A binder for the molecular chaperone Tir from Desulfovibrio has to solve two chemical problems at once. The site offers nonpolar side chains, which are favorable to bury, but they lie among aspartates and glutamates, which are costly to strip of water unless they receive hydrogen bonds or a countercharge.

The target sequence is: MTTQELLEIIQRHNIQAEADKDGDIHFTHEDISMTLLHDDDDPNYISLGAGFEDIDEELHEACYALAAALSQTYKVGKVIVYDDDEGFALRFSVEALVSPEIFDRDLPRYLDIVTEMIADFFDTAAGEDGE

The starting design, an 84-residue minibinder, is: SPKVAVKLVILRFQNMGSLKKVAKDFEDVHNEIEKMYENGEITEEQRQEKLRKVLAIYREVMKEFKENGKVDYEATLKKLLAVL

Predicted complex (target, then binder):
């Protein structure tokens, strides 16, 4: 499945989306900037998600702990910490092997999983101090 | 900790298109609470209670956004200032 086929499917769901020069697709869903990562050399694989970048050092330990905890509760969803020379970032994603038919059918579910993981992450951070 | 929790929810707002407007207001109130504690104007228990009230306002903002697609920014600021 090509980037152009993925883009056309997303647009049929009434989502304003654009592909970039690298074959990645960008759009906004529920006020969140989403990116679908795709490579024509691995055409059935997608990574659909949202990232948080430039996270202050004092938050890094909490991000690691929360990401580890959430990764234990989601099957196809991932919360990954990226800690490297370019900075500290956090990405929430659904990663899947798809056909055009599966992607068209399940796109709303993928979006819901990403938004639920983000909500769980921040609600857990906000709520556990009250326990 | 409530301090870490407040900074995390500010991060969330900063990464949301329409909700980044409230990120600065949350940050300003958080910084004022920390200043009050550093100056000896409030106890650690009072600091924690104020930070928990900020988190309660965060939950109200997220609920309002989920239900209505928008948030009353002026009302949110008034609630935040009332924490101080």
């Amino acid at each position: 499945m090509t980037t152009q086929e993925l883009l056309e499917i997303i647009q049929r769901h009434n989502i304003q989306a654009e592909a970039d020069k690298d074959g990645d697709i960008h759009f906004t869903h529920e006020d969140i900037s989403m990116t679908l990562l795709h490579d024509d050399d691995d055409p059935n694989y997608i990574s659909l998600g949202a990232g948080f970048e430039d996270i202050d050092e004092e938050l890094h330990e909490a991000c690691y702990a929360l990401a580890a905890a959430l990764s234990q509760t989601y099957k196809v969803g991932k919360v990954i910490v990226y800690d490297d020379d370019e900075g500290f970032a956090l990405r929430f994603s659904v990663e899947a092997l798809v056909s055009p038919e599966i992607f068209d059918r399940d796109l709303p579910r993928y979006l819901d999983i990403v938004t639920e993981m983000i909500a769980d992450f921040f609600d857990t951070a906000a709520g556990e101090d009250g326990e | 900790s409530p301090k870490v929790a407040v900074k995390l929810v500010i991060l969330r707002f900063q990464n949301m298109g329409s909700l980044k407007k409230v990120a600065k207001d949350f940050e300003d109130v958080h910084n004022e609470i920390e200043k009050m504690y550093e100056n000896g104007e409030i106890t650690e228990e009072q600091r924690q209670e104020k930070l928990r009230k900020v988190l309660a306002i965060y939950r109200e903002v997220m609920k309002e956004f989920k239900e209505n697609g928008k948030v009353d920014y002026e009302a949110t600021l008034k609630k935040l200032l009332a924490v101080l």

In the binder's first helix, L8, L11, R12 and N15 cover a patch made of target F52, I55, L59, F122 and A125, while binder K7 pairs with target E58. The following loop, M16 to L19, gathers around target D31, and the third helix rests against target D123 and A126. Each variant below is built on the best design so far and compared with it. All structures and outcomes are computational predictions, evaluated at the interface, and none is a measurement.

## Variant 1: K3H/N15G

The pair K3H/N15G scores above the starting design. At the start of the first helix, H3 forms a hydrogen bond to target E58, which the lysine only grazed. At the other end, G15 gives up most of the asparagine's contact with target F52, while binder L11 gains target F122 and binder R12 gains target A119. Removing a side chain may let the helix settle closer, though neither swap is tested alone. Both are carried forward.

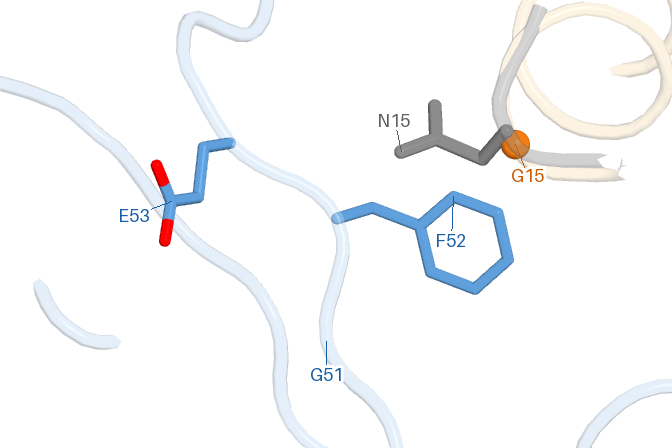
N15G beside target G51, F52 and E53, with the old side chain in gray, the new residue in orange and the target in blue. These views use one predicted model apiece and draw its polar contacts as dashes; the text counts only contacts that most of the models share.

## Variant 2: K7M/R12K/M16R

K7M/R12K/M16R is predicted to diminish binding sharply. Neutral M7 cannot keep the lysine's salt bridges to target D56 and E58, and K12 still pairs with target D123 but leaves target A119. In the loop, R16 lies against target I32 instead of D31, and binder G17 loses a hydrogen bond to that aspartate. The cost probably reflects several polar losses together.

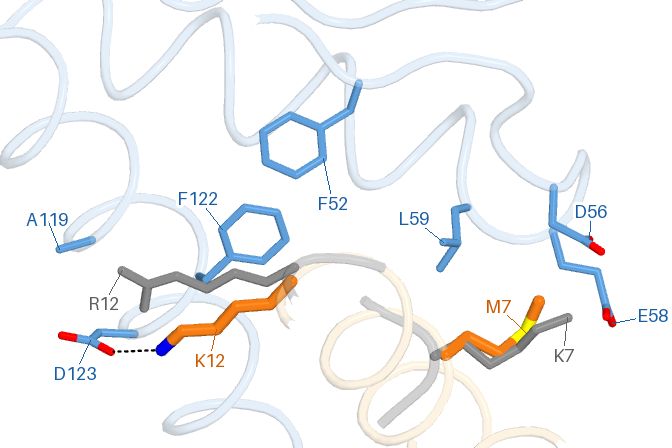
R12K and K7M with target D56, E58, A119, F122 and D123.

## Variant 3: H3K/R12Y/R52E

The combination H3K/R12Y/R52E is computed to be unfavorable. K3 forms a salt bridge with target E58, but Y12 trades the one with target D123 for nonpolar contact with target F52, I118 and F122. Binder position 52 hardly meets the target in either form, although a glutamate there could be repelled at long range by the acidic surface.

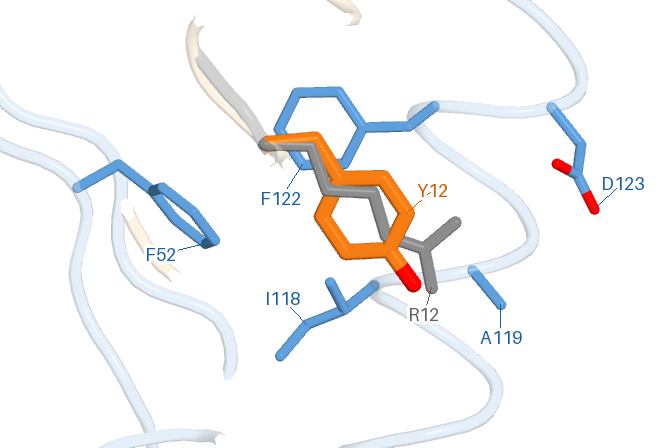
R12Y among target F52, I118, A119, F122 and D123.

## Variant 4: K7N/L11W/Y58W/F65H

With K7N/L11W/Y58W/F65H, the design scores far below the best so far. No reliable binding arrangement emerges, so the new contacts cannot be read. The swaps remove the charge facing target D56 and E58 and the hydroxyl facing target D123 while altering two packing residues, and any of these changes could contribute.

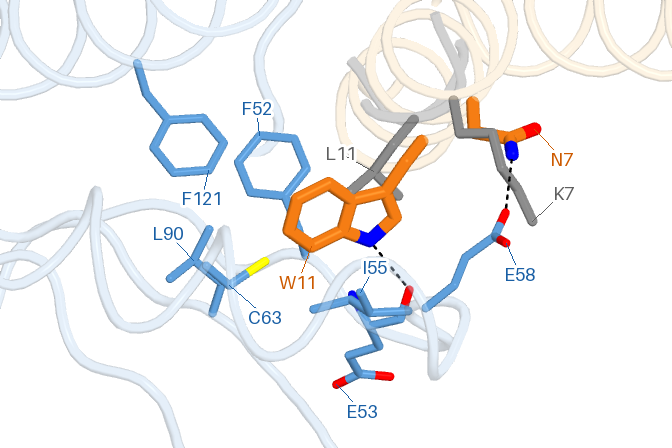
L11W and K7N near target F52, E53, I55 and E58.

## Variant 5: R12M/G15Y/R52K

R12M/G15Y/R52K is expected to reduce affinity. Y15 rests on target F52 and bonds to the backbone of target E53, but M12 loses the arginine's salt bridge with target D123, and binder L11 slips off target F122. K52 makes no lasting contact. Bulk at binder position 15 may hold the helix away from the nonpolar patch.

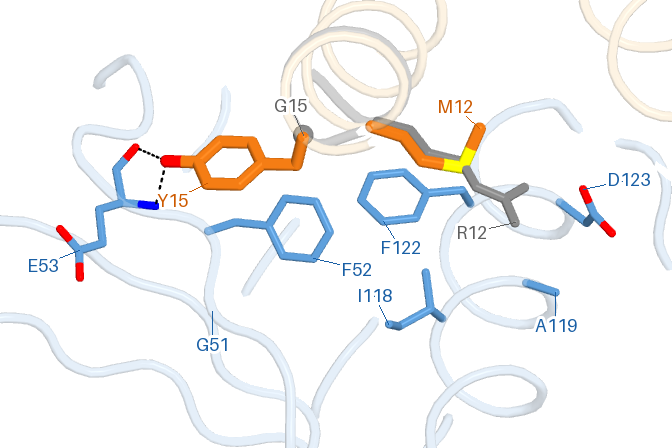
R12M and G15Y with target F52, E53, F122 and D123.

## Variant 6: A5V/V9L

Enlarging two first-helix residues with A5V/V9L is computed to be unfavorable. Both positions previously only skimmed the target, and now V5 meets target D129 and L9 meets target A126. In exchange, binder L8, L11 and R12 lose target A125, F122 and A119, respectively. Extra bulk at the rim seems to loosen the center.

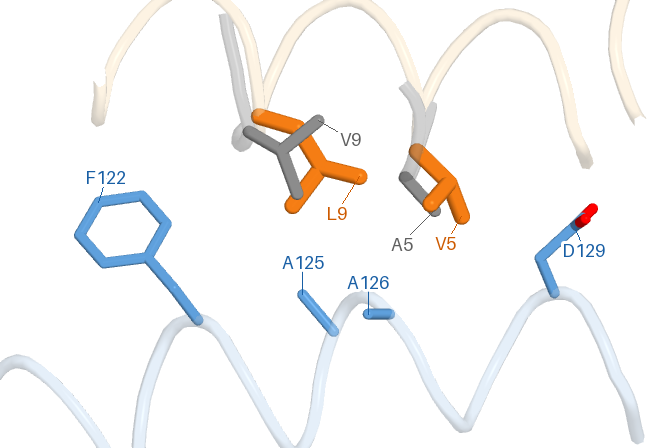
A5V and V9L facing target F122, A125, A126 and D129.

## Variant 7: A5G/S18Q

A5G/S18Q scores about level with the best design so far and is not kept. Q18 replaces the serine's side-chain hydrogen bond to target D31 with simple packing, but its backbone bond survives, which may explain the tolerance. G5 remains peripheral, and binder R12 loses target A119 at no evident net cost.

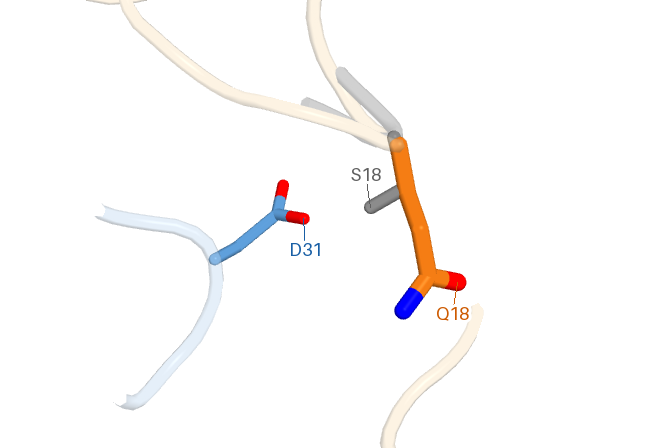
S18Q next to target D31.

## Variant 8: V9I/L11R/M16R/S18Q

Together, V9I/L11R/M16R/S18Q are expected to reduce affinity greatly. R11 abandons the leucine's packing on target F52, I55 and F122 for a bond to the backbone of target E53. R16 scarcely reaches target D31, and binder G17 again loses a bond there. Since I9 changes little and Q18 was tolerated in variant 7, the arginines are the likelier causes.

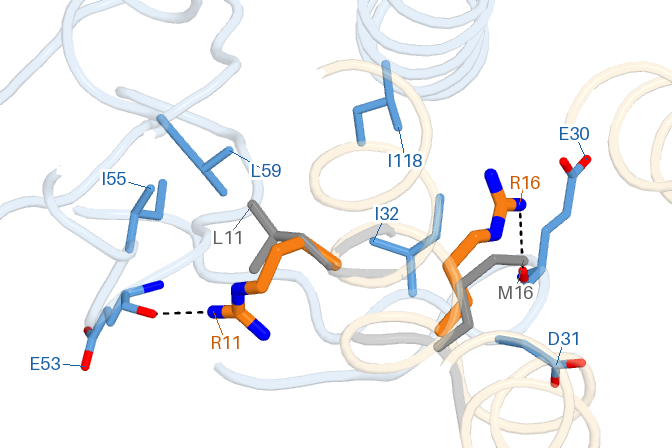
L11R and M16R with target D31, I32, E53 and I55.

## Variant 9: R12F/G17H/Y58F

R12F/G17H/Y58F leaves predicted binding essentially unchanged and is set aside. F12 and F58 give up both polar links to target D123. However, F12 lies against target I118 and F122, while H17 keeps the backbone bonds to target D31, touches target T28 and I32, and bonds to target S33. Gains and losses plausibly cancel.

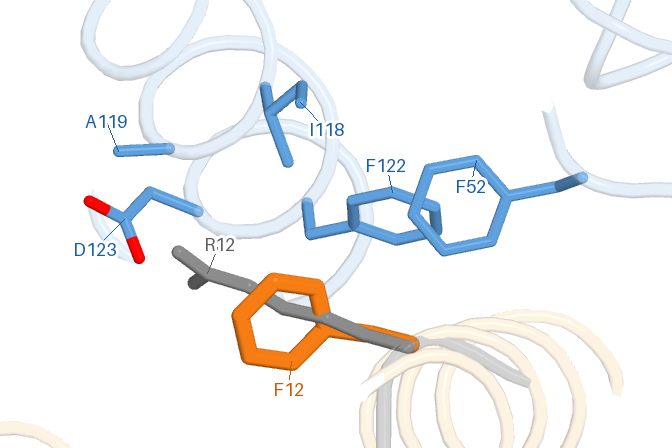
R12F among target F52, I118, A119, F122 and D123.

## Variant 10: H3G/G15L/L55P

The set H3G/G15L/L55P is computed to be strongly unfavorable. The binder shifts, so that G3 bonds to target E30 where the histidine had engaged target E58, and neither L15 nor P55 holds a contact. Binder K7 loses target D56, and binder L11 loses target I55 and F122. Proline may distort the third helix, but its effect cannot be separated from the others.

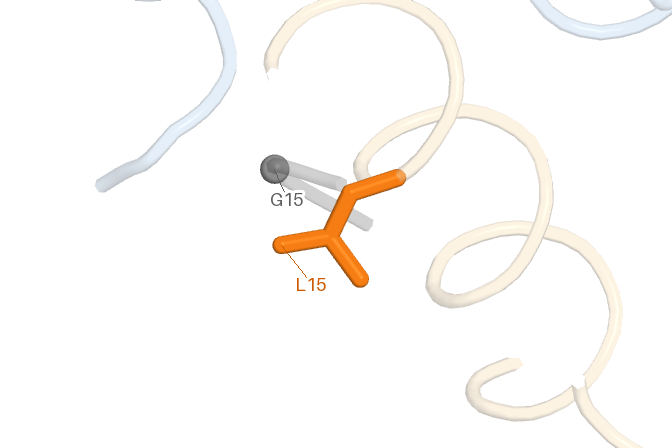
G15L, with the earlier binder laid onto the new pose and no target residue near enough to draw.

## Variant 11: P2K/A5G/R12I/L55R

P2K/A5G/R12I/L55R scores far below the best design so far. The binder cannot be placed with confidence, so contacts offer no direct explanation. Chemically, I12 cannot pair with target D123 as the arginine did, and R55 puts a charge where leucine covered target A126.

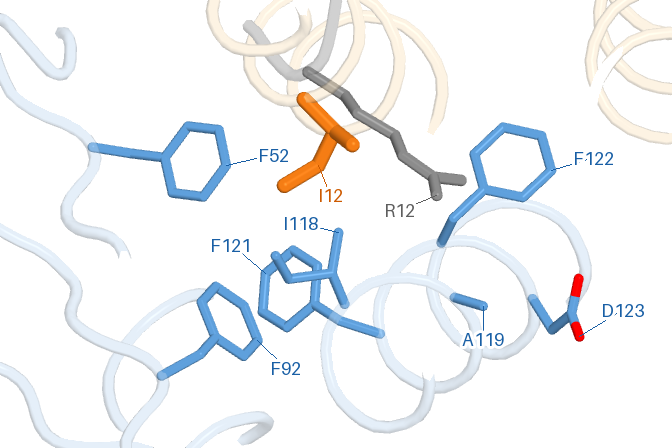
R12I near target F52, I118, F122 and D123.

## Variant 12: M16R/L55M

The double swap M16R/L55M is predicted to diminish binding substantially. M55 preserves the contact with target A126, whereas R16 moves from target D31 to I32. Binder F65 also leaves target D31, and binder Y58 loses its bond to target D123. This suggests that arginine is a poor substitute for the loop methionine, even beside an acidic residue.

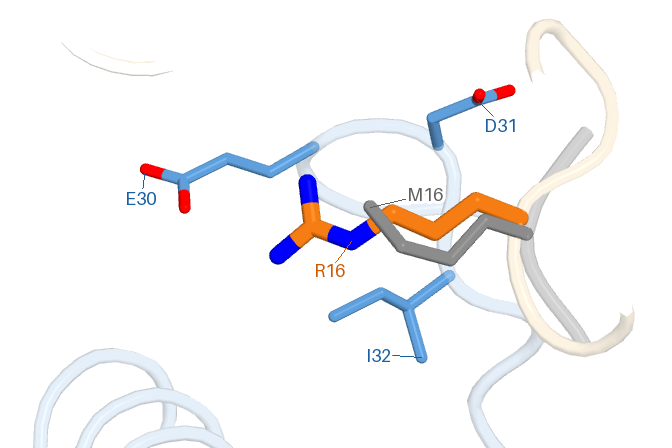
M16R beside target E30, D31 and I32.

## Variant 13: L11F/L55V/R59E/F65Y

Introducing L11F/L55V/R59E/F65Y is expected to reduce affinity severely. The modelled complex is too uncertain to interpret. Three packing residues change shape at once, and E59 brings a negative charge to where arginine bonded to the backbone of target A126, so both fit and repulsion are possible causes.

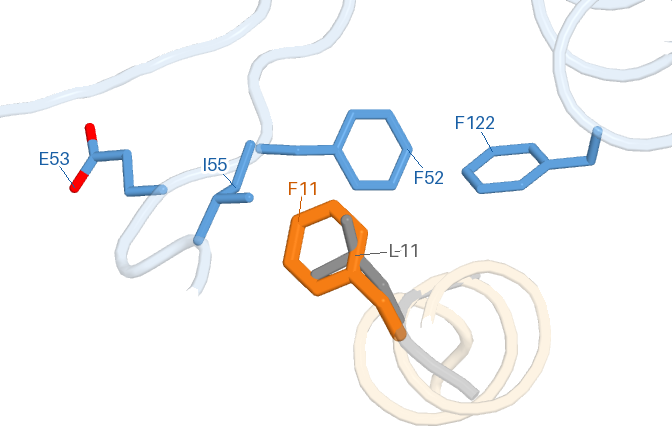
L11F with target F52, E53, I55 and F122.

## Variant 14: P2L/V4E/L8F/R59F

P2L/V4E/L8F/R59F is predicted to boost binding. F8 keeps the leucine's partners and extends to target A62, C63, L66 and F121. In the third helix, F59 exchanges a hydrogen bond to the target backbone for packing against target D123 and A126. E4 leans on target L59, and L2 stays on target D129. Broader burial may account for the gain, but no swap is isolated. All four are carried forward.

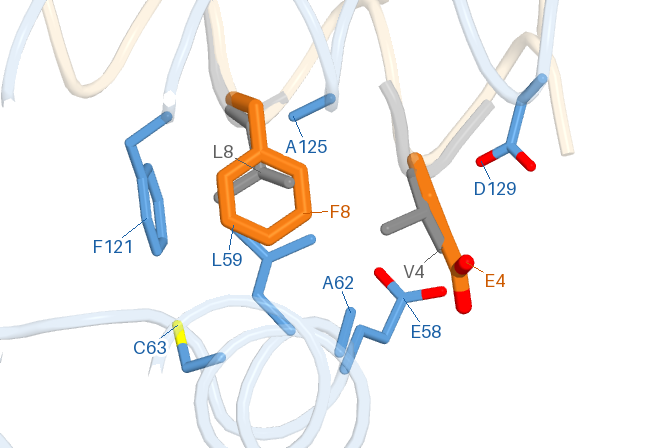
L8F and V4E with target E58, L59, A62, C63, F121 and A125.

## Variant 15: E4K/A5R/M16A/L19A

The variant E4K/A5R/M16A/L19A scores far below the updated design. K4 reaches target E58 and R5 forms a salt bridge with target E131, yet A16 almost loses target D31, and binder L55 leaves target A126. A19 retains its backbone bond. New contacts at the rim apparently cannot offset trimming the loop's large nonpolar side chains, which may support its shape.

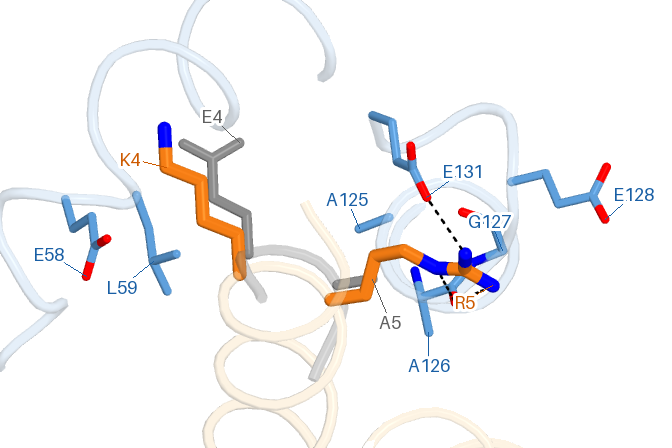
A5R and E4K near target E58, L59, A126, G127 and E131.

## Variant 16: L11W/R12F/R52Q

L11W/R12F/R52Q is computed to be roughly neutral and is not adopted. W11 keeps the leucine's contacts, adds target C63 and L90, and bonds to the backbone of target E53. F12 gains target F52 and I118 but forfeits the salt bridge with target D123, and Q52 stays clear of the interface. Binder E4 also comes near the like-charged target E58. Tryptophan can thus fit at position 11, despite its presence in variant 4.

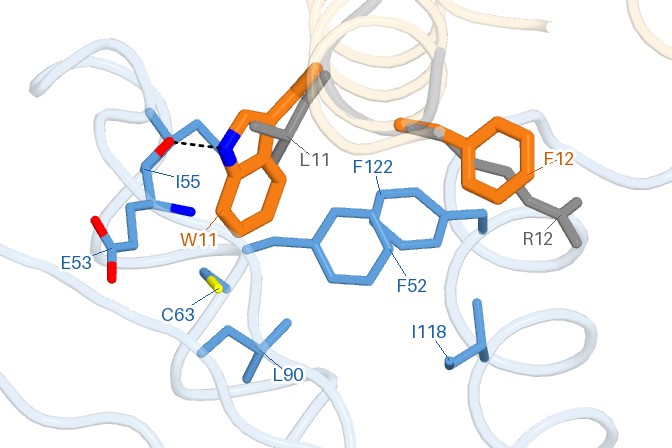
L11W and R12F among target F52, E53, I55, C63, L90, I118 and F122.

## Variant 17: E4V/L11M/M16K

Making E4V/L11M/M16K is predicted to diminish binding. V4 and M11 retain the partners of the residues they replace. K16, however, turns from target D31 to the backbone of target E30, and binder G17 and L19 each lose a backbone bond to target D31. The disturbed loop is the most plausible cause.

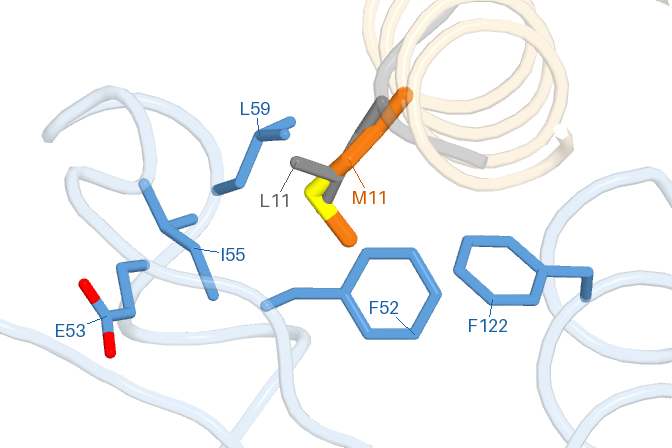
L11M with target F52, I55, L59 and F122.

## Variant 18: E4V/F8L/Y73E

E4V/F8L/Y73E is expected to enhance affinity. V4 still touches target L59, L8 returns to its smaller footprint on target L59, F122 and A125, and binder Y58 gains packing on target D123. Position 73, in the binder's fourth helix, has no stable target contact before or after. Removing a negative charge near target E58 may help, but several contacts are lost, and the contacts do not fully explain the gain. All three swaps are kept.

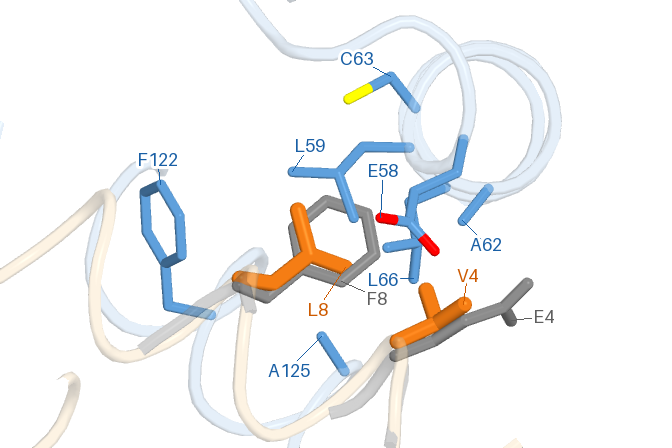
F8L and E4V with target E58, L59, A62, C63, F122 and A125.

## Variant 19: L11K/R12K/L55H/Y58L

The swaps L11K/R12K/L55H/Y58L are computed to be highly unfavorable. K11 bonds to the backbone of target E53 and D54 but leaves target F52 and F122. K12 keeps its salt bridge, H55 trades packing on target A126 for a hydrogen bond, and L58 loses the tyrosine's hold on target D123 and A126. The added polar bonds appear to be poor compensation for lost packing.

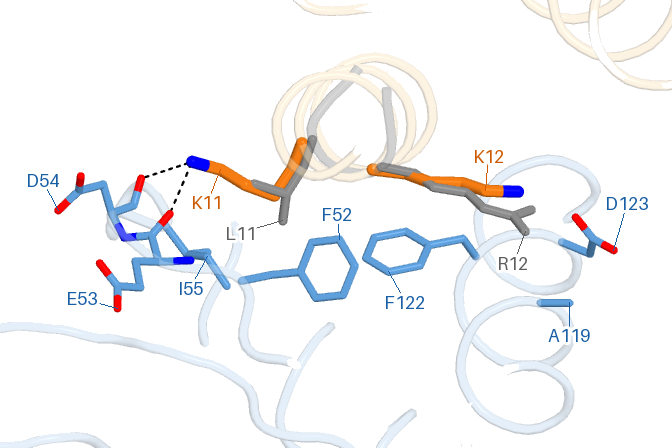
R12K and L11K with target F52, E53, D54, I55, F122 and D123.

## What the target asks of a binder

The best design overall is variant 18, which carries P2L/K3H/N15G/R59F/Y73E, scores far above the start and has a confidently predicted interface.

Its sequence is: SLHVAVKLVILRFQGMGSLKKVAKDFEDVHNEIEKMYENGEITEEQRQEKLRKVLAIYFEVMKEFKENGKVDEEATLKKLLAVL

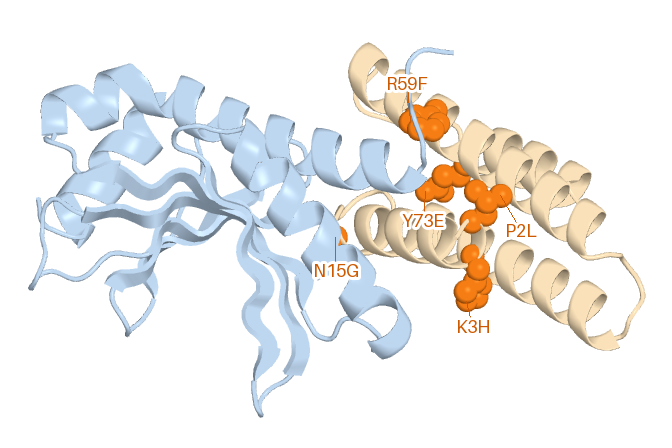
The final complex, with the target in pale blue, the binder in pale orange and side chains that differ from the start as orange spheres.

Because every variant combines swaps, the preferences of single positions are inferences. The predictions favor a nonpolar center, with binder L8 and L11 covering target F52, I55, L59 and F122. Larger rings can fit at both positions but are not required. At the acidic edges, they favor binder H3 and K7 facing target E58, with K7 also reaching target D56, and binder R12 and Y58 facing target D123. Phenylalanine at position 12 is tolerated in the combinations tried.

In the binder's loop, the predictions favor methionine at 16, preceded by a small residue at 15, with the backbone of 17 and 18 bonding to target D31. In the third helix, they favor nonpolar L55, Y58 and F59 over target A126, with F65 beside target D31. They disfavor positive charges at binder positions 11 and 16, loss of the lysine at 7 or the leucine at 55, and added bulk at 5 and 9. Even on so acidic a target, a new charge or hydrogen bond is expected to be a poor trade when it displaces central packing or loosens the loop.